Designing a small binder against a Rhizobium toxin, by question and answer

The most distinctive residue of this site is a tyrosine on a target helix, which the binder touches from both of its own helices. The target is a toxin protein from Rhizobium, and the sequence shown may be one domain of it. The binder is a minibinder of 75 residues. Nobody has measured binding here: the structures and the outcomes alike are computed predictions.

Target sequence: MSYRLTRRAADNIREIYRRGTEIFGEAQAEAYHLHLEYVFELIADNPQISPERTEITPPARVHPAGSHLVIYRLKDNGDVIIIAVPNARADWQDNFG
Starting binder: NIPPEYPFLSIEAIAAILLQIMAELARSNSPEARRRLRRILRRFVRIMRAMRREQGEDGEMAEALEREFLDLLED

Modelled complex:
């Protein structure tokens, strides 16, 4: 099993790293990034770890990671696509329905 | 007091994440998955050592965790 990041997810991750470095320094930003990377690997190895959220349009799966959420879907072949990594307290659902 | 939207991990949170990675390593039967998890764990240990120098007293927790699980990093 492997995962792929959308451009949106990659942009989210870069911004998280940039803010973390600016506010807390590189060690904190790298630690937070490693946590995200672990969550991505966990999802890739266990793609159904989080259920589909049908209140989201189109349906997607949501898994927590620190103060963020990992929004992902499964392809028909079982591969994972990481769609976005929004802040858990933002209005992220407005971008999905 | 850190607003919840900021990407911050306390030493306690990092310790909890490390324990989760250790549990996943113990459960996994996939050599490839175990290799990836070990790589992430090694990088975390390196960061904890850096944070210990910056924070002093949190270093005892980080060192104890590192020592307890170090054998999982040495195959």
């Amino acid at each position: 099993m492997s995962y792929r990041l959308t451009r949106r997810a990659a942009d989210n991750i870069r911004e998280i790293y940039r803010r973390g470095t600016e506010i807390f320094g590189e060690a904190q930003a790298e630690a937070y990034h490693l946590h995200l990377e672990y969550v991505f690997e966990l999802i890739a190895d266990n793609p159904q770890i989080s259920p589909e959220r049908t209140e989201i349009t189109p349906p997607a799966r949501v898994h927590p990671a620190g103060s963020h959420l990992v929004i992902y879907r499964l392809k028909d072949n079982g591969d994972v696509i990481i769609i976005a990594v929004p802040n858990a307290r933002a209005d992220w659902q407005d971008n999905f329905g | 007091n850190i607003p919840p939207e900021y990407p911050f991990l306390s030493i306690e949170a990092i310790a909890a994440i490390l324990l989760q990675i250790m549990a996943e390593l113990a459960r996994s039967n996939s050599p490839e998955a175990r290799r990836r998890l070990r790589r992430i764990l090694r990088r975390f240990v390196r960061i904890m050592r850096a944070m210990r120098r910056e924070q002093g007293e949190d270093g005892e927790m980080a060192e104890a965790l590192e020592r307890e699980f170090l054998d999982l990093l040495e195959d």

That tyrosine is the target's Tyr38. In the starting model, the binder's Gln20 and Ile21 on helix 1 and Leu37 and Ile40 on helix 2 all lie against it. Nearby, the target shows a greasy patch, Ala31 and Leu34, beside His35, and a set of acids: Glu30, Glu37, Glu41 and Asp45. Binder helix 2 meets the patch with Phe44 and Ile47, and the acids with Arg36 and Arg43. The binder's N-terminal loop, residues 2 to 9, covers another area, including the target's Ile16, Phe24, Gln28 and Tyr32, and reaches Ser67, Asn87 and Arg89.

Each candidate carries one or two mutations and is compared with the incumbent, the best design so far. A candidate predicted to be better becomes the incumbent; otherwise the incumbent stays.

Q: Phe8 sits in the binder's N-terminal loop and Arg46 on helix 2. What does Phe8→Ile + Arg46→Met do?

A: The pair is expected to hurt, and the incumbent stays. Both Phe8 and its replacement Ile8 lie against the target's Phe24 and Gln28, while residue 46 has no lasting contact either way. Elsewhere, the binder's Ile2 loses Phe24 and Pro4 loses Arg89. One possible reason is that isoleucine lacks the flat ring that can stack with Phe24, but the mutations are not separated.

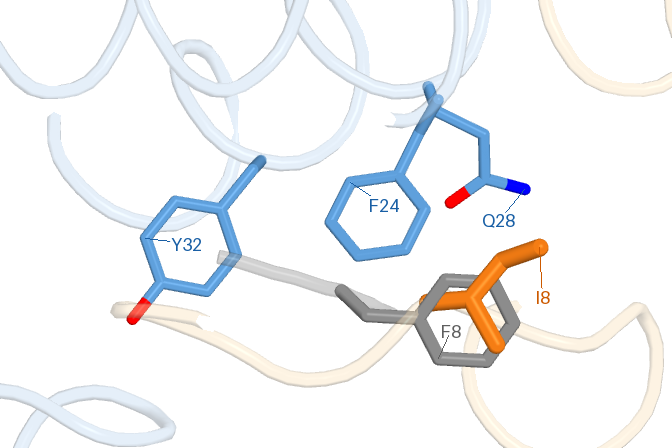
Phe8→Ile on the binder (old gray, new orange), with the target's Phe24, Gln28 and Tyr32 in blue. In every panel, a dashed line is a polar contact in that particular model; some don't hold up in repeat predictions, and the text doesn't count them.

Q: Ile17 lies on helix 1 and Met51 far along helix 2. How does Ile17→Met + Met51→Val fare?

A: Computed binding goes down, so this candidate is dropped. Met17 rests on the target's His35 just as Ile17 does. Val51 touches Ala27, where Met51 only grazes Ala27 and Gln28. In the loop, the Glu5 backbone gives up its hydrogen bond to Asn87 and Ile2 leaves Phe24. Those losses may matter, though the contacts cannot say which mutation causes them.

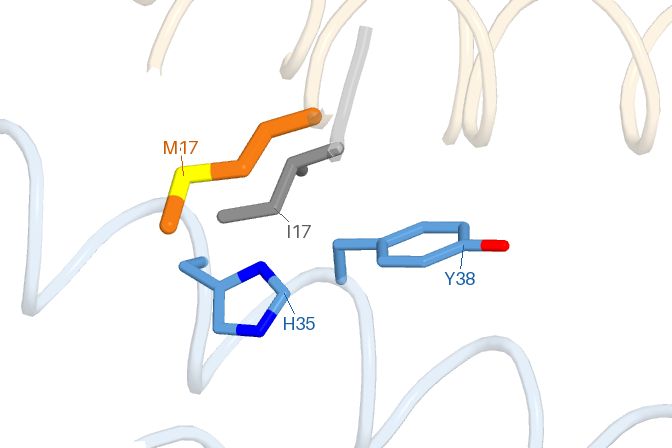
Ile17→Met on the binder (old gray, new orange), with the target's His35 and Tyr38 in blue.

Q: Could larger aromatic side chains help at the loop and on helix 2, as in Pro7→Trp + Ile47→Tyr?

A: The candidate is inferior by the score, and the incumbent is kept. Pro7 touches the target's Ile16 and Tyr32; Trp7 adds Arg19 and Gly20. Ile47 touches Glu30, Ala31 and Leu34, whereas Tyr47 keeps only Ala31 of these, adds Ala27 and hydrogen-bonds to Gln28. The Glu5 backbone loses Asn87. Perhaps the added bulk disturbs neighboring contacts; more touching does not bring a better prediction here.

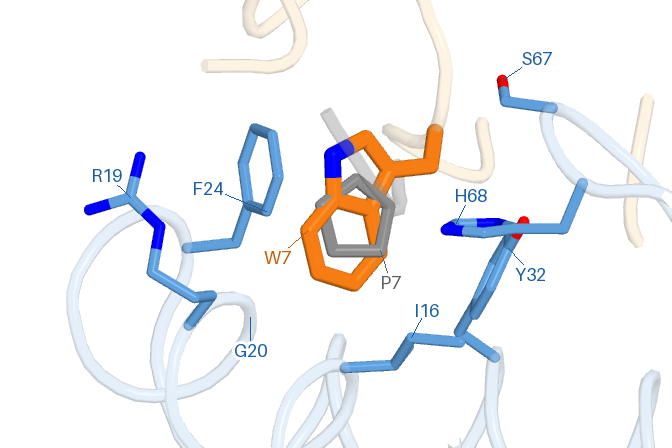
Pro7→Trp on the binder (old gray, new orange), with the target's Ile16, Arg19, Gly20, Phe24, Tyr32, Ser67 and His68 in blue.

Q: Leu9 ends the binder's contact loop. What happens with Leu9→Phe + Met51→Val?

A: This is computed to be unfavorable, and nothing is carried forward. Leu9 lies against the target's Ala31 and Tyr32, and its backbone hydrogen-bonds to Gln28. Phe9 keeps all of that and adds His35. Val51 still only grazes Ala27 and Gln28, as Met51 does. The backbone bond from Glu5 to Asn87 is lost again, which may be part of the cost, but the contacts at the mutated positions do not explain the result.

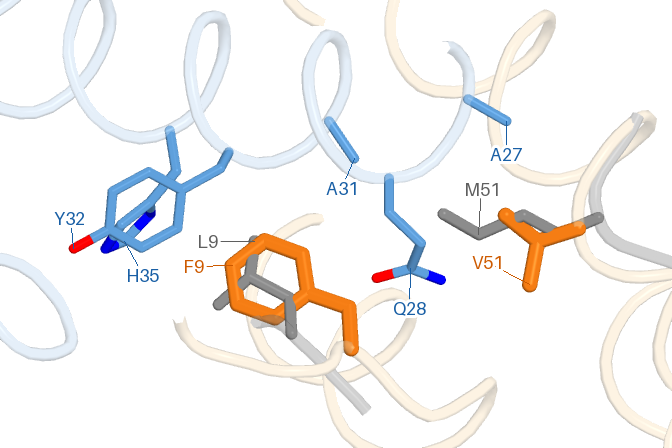
Leu9→Phe + Met51→Val on the binder (old gray, new orange), with the target's Ala27, Gln28, Ala31, Tyr32 and His35 in blue.

Q: Glu24 sits on helix 1, near the acidic end of the site. What does the single mutation Glu24→His do?

A: It is predicted to improve binding, and the candidate becomes the incumbent. Glu24 only grazes the target's Tyr38, Leu42 and Asn46. His24 hydrogen-bonds to Tyr38 and Asp45 and also rests against Tyr38, Leu42 and Asp45. A likely reason is charge: glutamate carries the same negative charge as Asp45, and histidine does not. The Pro4 backbone also gains a hydrogen bond to Ser67.

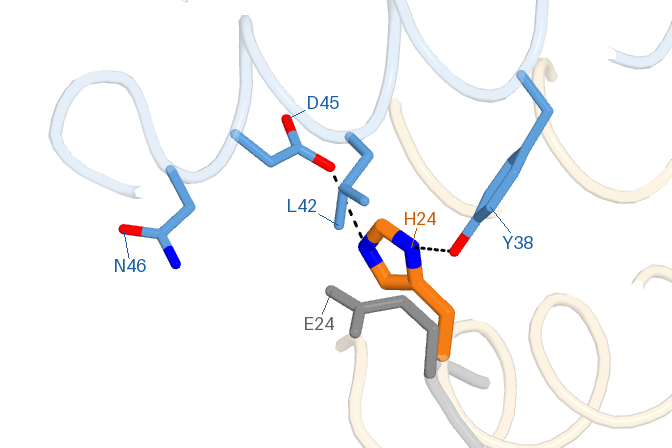
Glu24→His on the binder (old gray, new orange), with the target's Tyr38, Leu42, Asp45 and Asn46 in blue.

Q: With His24 in place, how does Phe8→Tyr + Ser28→Thr do? Residue 28 is in the loop between the helices.

A: The pair is expected to help, and both mutations are carried forward. Tyr8 touches the same target residues as Phe8, Phe24 and Gln28, and residue 28 has no lasting contact before or after. Arg43 even loses its salt bridge with Glu37. Tyrosine does keep the aromatic ring, but the listed contacts leave the gain unexplained, and the two mutations share it.

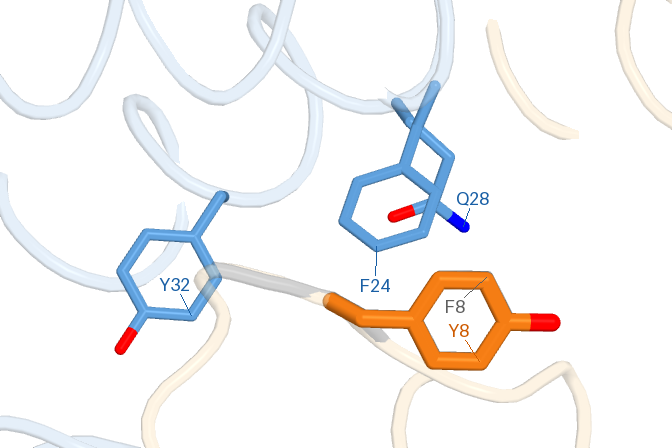
Phe8→Tyr on the binder (old gray, new orange), with the target's Phe24, Gln28 and Tyr32 in blue.

Q: Next come one mutation on each helix, Ile17→Thr + Phe44→Leu. Does trading size for polarity or compactness pay?

A: By the score this candidate is superior, and it is the new incumbent. Ile17 merely lies against the target's His35, while Thr17 hydrogen-bonds to it. Phe44 touches Ala31, Leu34 and His35; the smaller Leu44 keeps the first two. Leu9 now reaches His35 and Ile40 reaches Leu34, though Ile47 leaves Leu34. A polar side chain may suit His35 better than a greasy one, but the gain belongs to the pair.

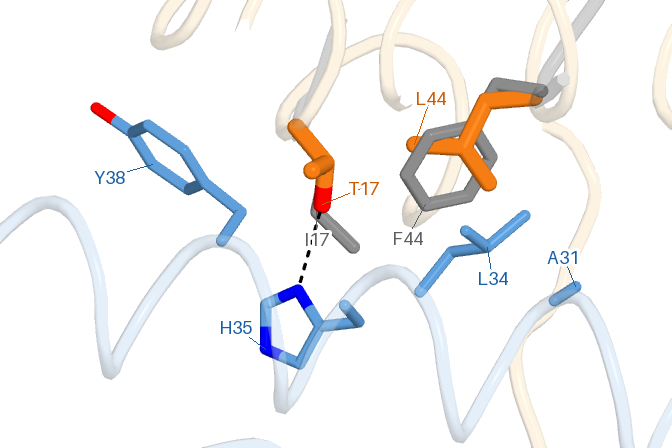
Ile17→Thr + Phe44→Leu on the binder (old gray, new orange), with the target's Ala31, Leu34, His35 and Tyr38 in blue.

Q: Pro4 is near the start of the loop. What does Pro4→Asn change on its own?

A: Almost nothing: computed binding is about level, and the incumbent stays. Both residues hydrogen-bond to the target's Ser67 through their backbone. Pro4 also rests against Arg89, and Asn4 does not. The side-chain contact with Arg89 therefore seems to count for little.

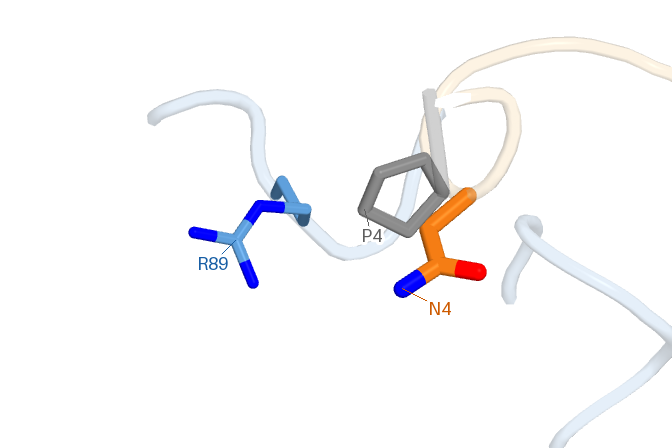
Pro4→Asn on the binder (old gray, new orange), with the target's Arg89 in blue.

Q: Arg39 is on helix 2, facing the target's acids. What follows from Leu9→Met + Arg39→Gln?

A: The candidate is predicted to impair binding, and it is set aside. Arg39 forms a salt bridge with the target's Glu37; Gln39, being uncharged, makes no lasting contact. Met9 keeps the backbone bond to Gln28 and the contacts with Ala31 and Tyr32 but loses His35. The backbones of Pro4 and Tyr6 also let go of Ser67. Losing the charge pair is a plausible cost, though not an isolated one.

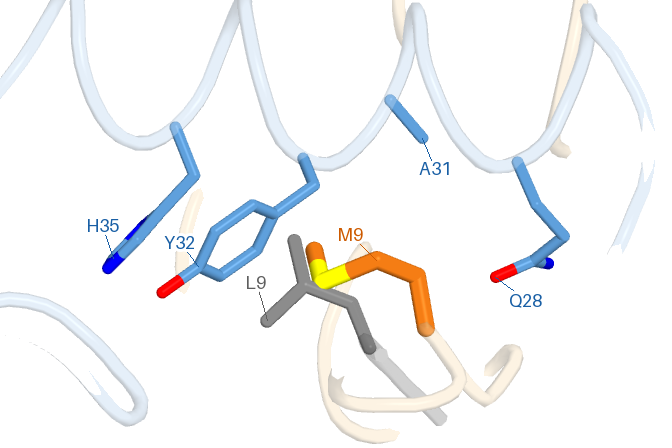
Leu9→Met on the binder (old gray, new orange), with the target's Gln28, Ala31, Tyr32 and His35 in blue.

Q: What if the loop loses a side chain while helix 2 gains a larger one, in Pro7→Gly + Ala33→Leu?

A: No clear change is computed, so the incumbent remains. Pro7 rests against the target's Ile16 and Tyr32, while Gly7 only skims its surroundings. Ala33 has no lasting contact, whereas Leu33 lies against Glu41 and Asp45. Pro4 loses Arg89. Either the mutations offset each other or neither matters much; leucine beside two acids offers no charge to pair with them.

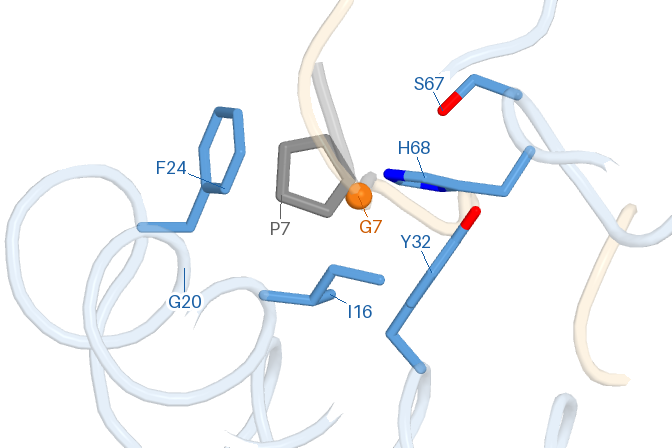
Pro7→Gly on the binder (old gray, new orange), with the target's Ile16, Gly20, Phe24, Tyr32, Ser67 and His68 in blue.

Q: Two tyrosines can enter the loop together, as Pro4→Tyr + Pro7→Tyr. Do they make better use of the greasy surface?

A: They are expected to hurt, and the incumbent holds. Tyr4 moves onto the target's Ile23 and Phe24, giving up Arg89 and the backbone bond to Ser67. Tyr7 spreads over Ile16, Arg19, Gly20, Ile23, Phe24 and His68 but leaves Tyr32. Meanwhile Ile2 loses Phe24, and the Glu5 backbone loses Asn87. The bulky rings probably crowd out contacts the loop already has.

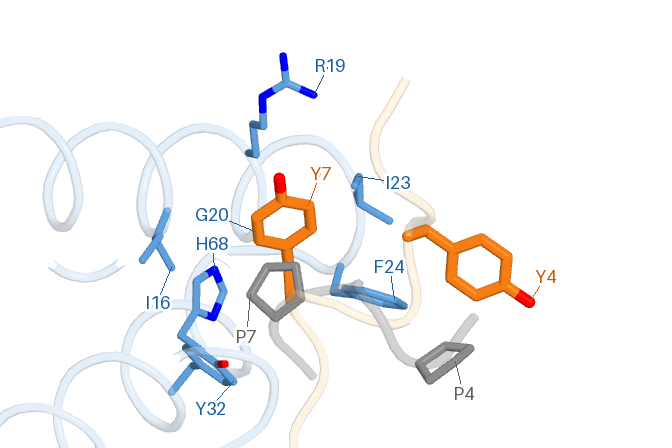
Pro4→Tyr + Pro7→Tyr on the binder (old gray, new orange), with the target's Ile16, Arg19, Gly20, Ile23, Phe24, Tyr32 and His68 in blue.

Q: Tyr6 is in the middle of the loop and Leu37 on helix 2. What does Tyr6→Glu + Leu37→Pro do?

A: Computed binding goes down by a large margin, and the binder's modelled placement shifts. The incumbent stays. Tyr6 rests against the target's Ile23 and Phe24, with a backbone bond to Ser67; Glu6 just brushes Phe24. Leu37 touches Tyr38, and Pro37 touches nothing lasting. A charged side chain suits a greasy pocket poorly, and proline tends to disrupt helices. Either could contribute.

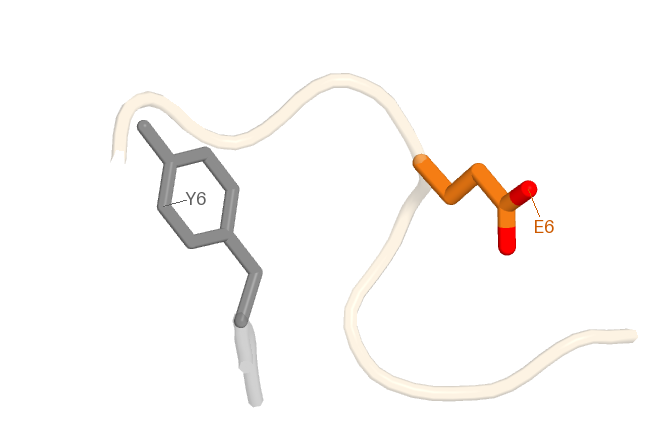
Tyr6→Glu on the binder, with the old binder laid onto the new pose and no target residue close enough to be drawn.

Q: Is a tyrosine at the end of the loop useful if residue 7 is trimmed, as in Pro7→Gly + Leu9→Tyr?

A: The model ranks this candidate as inferior, and it is not kept. Tyr9 retains all of Leu9's contacts, with the target's Gln28, Ala31, Tyr32 and His35, and adds a hydrogen bond to His35. Gly7 drops Ile16 and Tyr32. The backbones of Pro4 and Tyr6 lose Ser67, and Arg39 loses Glu37. These distant losses may outweigh the local gain.

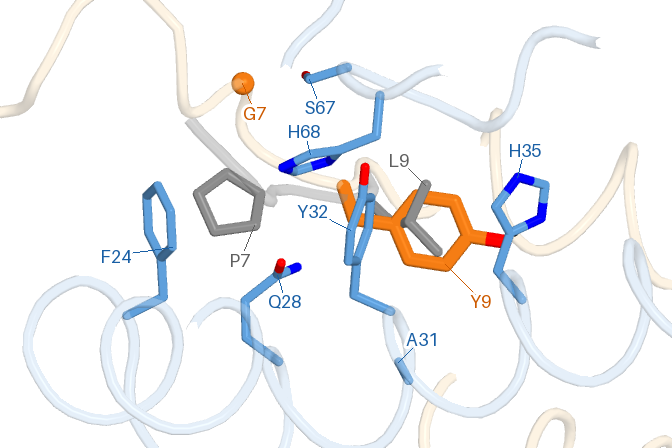
Pro7→Gly + Leu9→Tyr on the binder (old gray, new orange), with the target's Phe24, Gln28, Ala31, Tyr32, His35, Ser67 and His68 in blue.

Q: Arg43 on helix 2 has a salt bridge with the target's Glu30. What does Pro7→Tyr + Arg43→Ala do?

A: It is computed to be unfavorable, and the incumbent survives. Ala43 still touches Leu34, as Arg43 does, but has no charge to pair with Glu30. Tyr7 leaves Tyr32, keeps Ile16 and adds Arg19, Gly20, Ile23 and Phe24. Pro4 slides from Ser67 and Arg89 to Ile23 and Phe24, and Ile2 loses Phe24. The lost charge pair and the disturbed loop are both possible reasons.

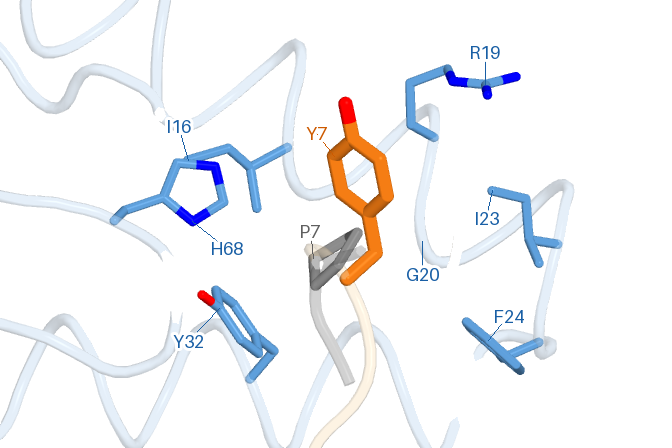
Pro7→Tyr on the binder (old gray, new orange), with the target's Ile16, Arg19, Gly20, Ile23, Phe24, Tyr32 and His68 in blue.

Q: Glu5 meets the target through its backbone. Can its side chain be replaced, as in Glu5→Leu + Met51→His?

A: The outcome is a predicted loss, and neither mutation is adopted. Leu5 keeps the backbone bond to the target's Asn87 and adds contact with Arg89. Met51 lies against Gln28 in the incumbent, and His51 has no lasting contact. Placing a greasy side chain by a positive arginine, where a negative one stood, may be unhelpful; the loss at residue 51 may matter too.

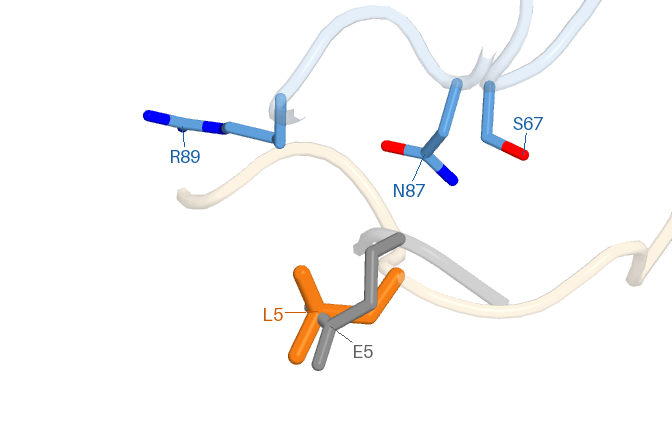
Glu5→Leu on the binder (old gray, new orange), with the target's Ser67, Asn87 and Arg89 in blue.

Q: Both mutations now fall on helix 1: Ile14→Tyr + His24→Trp. Do bigger rings improve its grip?

A: No, they are predicted to impair binding badly, and the incumbent stays. Trp24 touches the target's Tyr38, Glu41, Leu42 and Asp45 but loses His24's hydrogen bonds to Tyr38 and Asp45. Tyr14 gains Ala31, Tyr32 and a side-chain hydrogen bond to the backbone of Tyr32, where Ile14 only grazes Ala31. Leu37 and Ile40 lose Tyr38, and the Leu9 backbone loses Gln28. The extra bulk probably displaces neighbors.

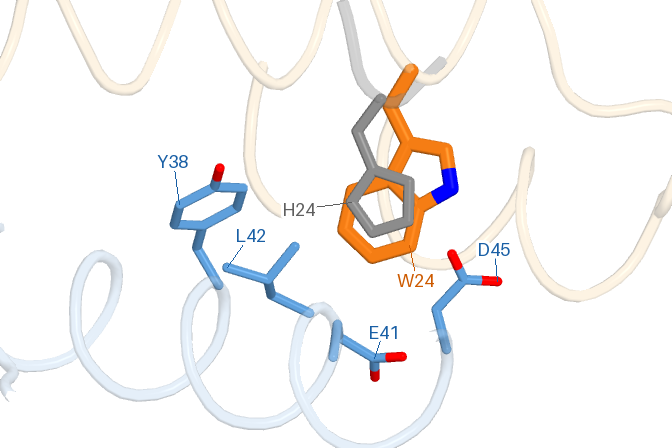
His24→Trp on the binder (old gray, new orange), with the target's Tyr38, Glu41, Leu42 and Asp45 in blue.

Q: What does the loop make of Glu5→Ile + Leu9→Gln?

A: Binding is expected to suffer, and the incumbent is retained. The backbone of residue 5 switches its hydrogen bond from the target's Asn87 to Ser67, while Pro4 loses both Ser67 and Arg89. Gln9 keeps the backbone bond to Gln28 and the contacts with Ala31 and Tyr32, adds contact with Gln28 and loses His35. A polar side chain may suit this largely greasy spot less well, but the loop also changes around it.

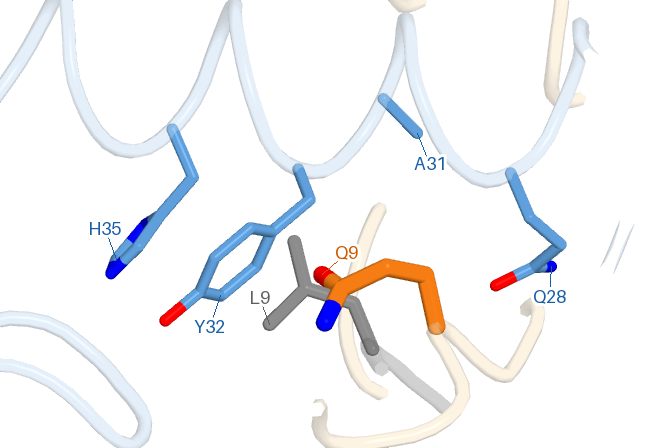
Leu9→Gln on the binder (old gray, new orange), with the target's Gln28, Ala31, Tyr32 and His35 in blue.

Q: What does Pro7→Tyr do with no partner?

A: Alone, it is still inferior by the score, and the incumbent is unchanged. Tyr7 leaves the target's Tyr32, keeps Ile16 and gains Arg19, Gly20, Ile23, Phe24 and His68. In exchange, Ile2 loses Phe24, and Pro4 loses Arg89 and its backbone bond to Ser67. This isolates the effect: tyrosine here touches more of the target yet is predicted to bind less well, probably because its size unsettles the loop.

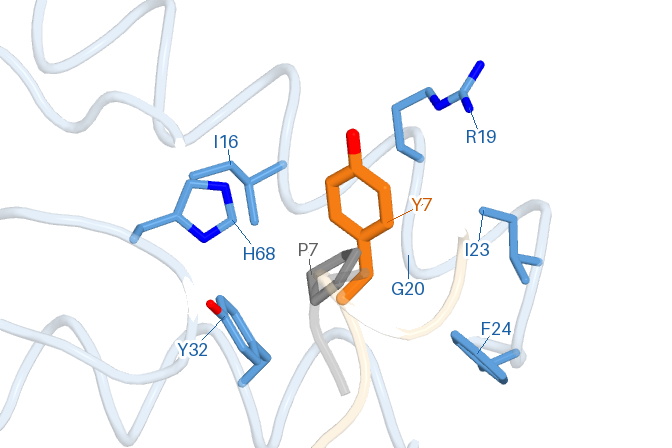
Pro7→Tyr on the binder (old gray, new orange), with the target's Ile16, Arg19, Gly20, Ile23, Phe24, Tyr32 and His68 in blue.

The last incumbent is therefore the overall best. It differs from the start by Phe8→Tyr, Ile17→Thr, Glu24→His, Ser28→Thr and Phe44→Leu, and is predicted to bind far better.

Final binder: NIPPEYPYLSIEAIAATLLQIMAHLARTNSPEARRRLRRILRRLVRIMRAMRREQGEDGEMAEALEREFLDLLED

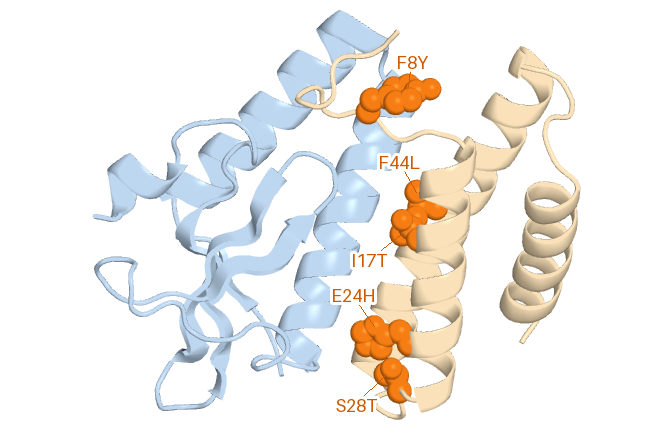
The whole final complex, target pale blue and binder pale orange, with the side chains that differ from the start as orange spheres.

What does this target want from a binder? Around Tyr38 and Asp45, the predictions favor a polar side chain that is not negative at binder position 24. Histidine is the clearest case, since it improves the prediction alone; tryptophan there belongs to a much worse pair. Leu37 and Ile40 supply greasy contact with Tyr38. Beside them, Arg36, Arg39 and Arg43 pair with the target's acids, and the candidates that remove the charge at 39 or 43 are predicted to be worse, though always with a second mutation.

Over Ala31, Leu34 and His35, the favored pair is threonine at 17 and a compact leucine at 44. Leucine is the best residue seen at 9: phenylalanine, methionine, tyrosine and glutamine all appear in worse candidates, but never alone.

In the loop, the predictions favor an aromatic residue at 8 and a small one at 7. Tyrosine at 7 is unfavorable by itself, and tryptophan appears in a worse pair. Position 4 tolerates asparagine. Tyr6 fills a greasy spot, and a charge there is a risk, although it was tried only beside a helix-disrupting proline. Above all, avoid adding bulk just to touch more of the target: the predictions favor keeping the loop's backbone hydrogen bonds to Ser67, Asn87 and Gln28.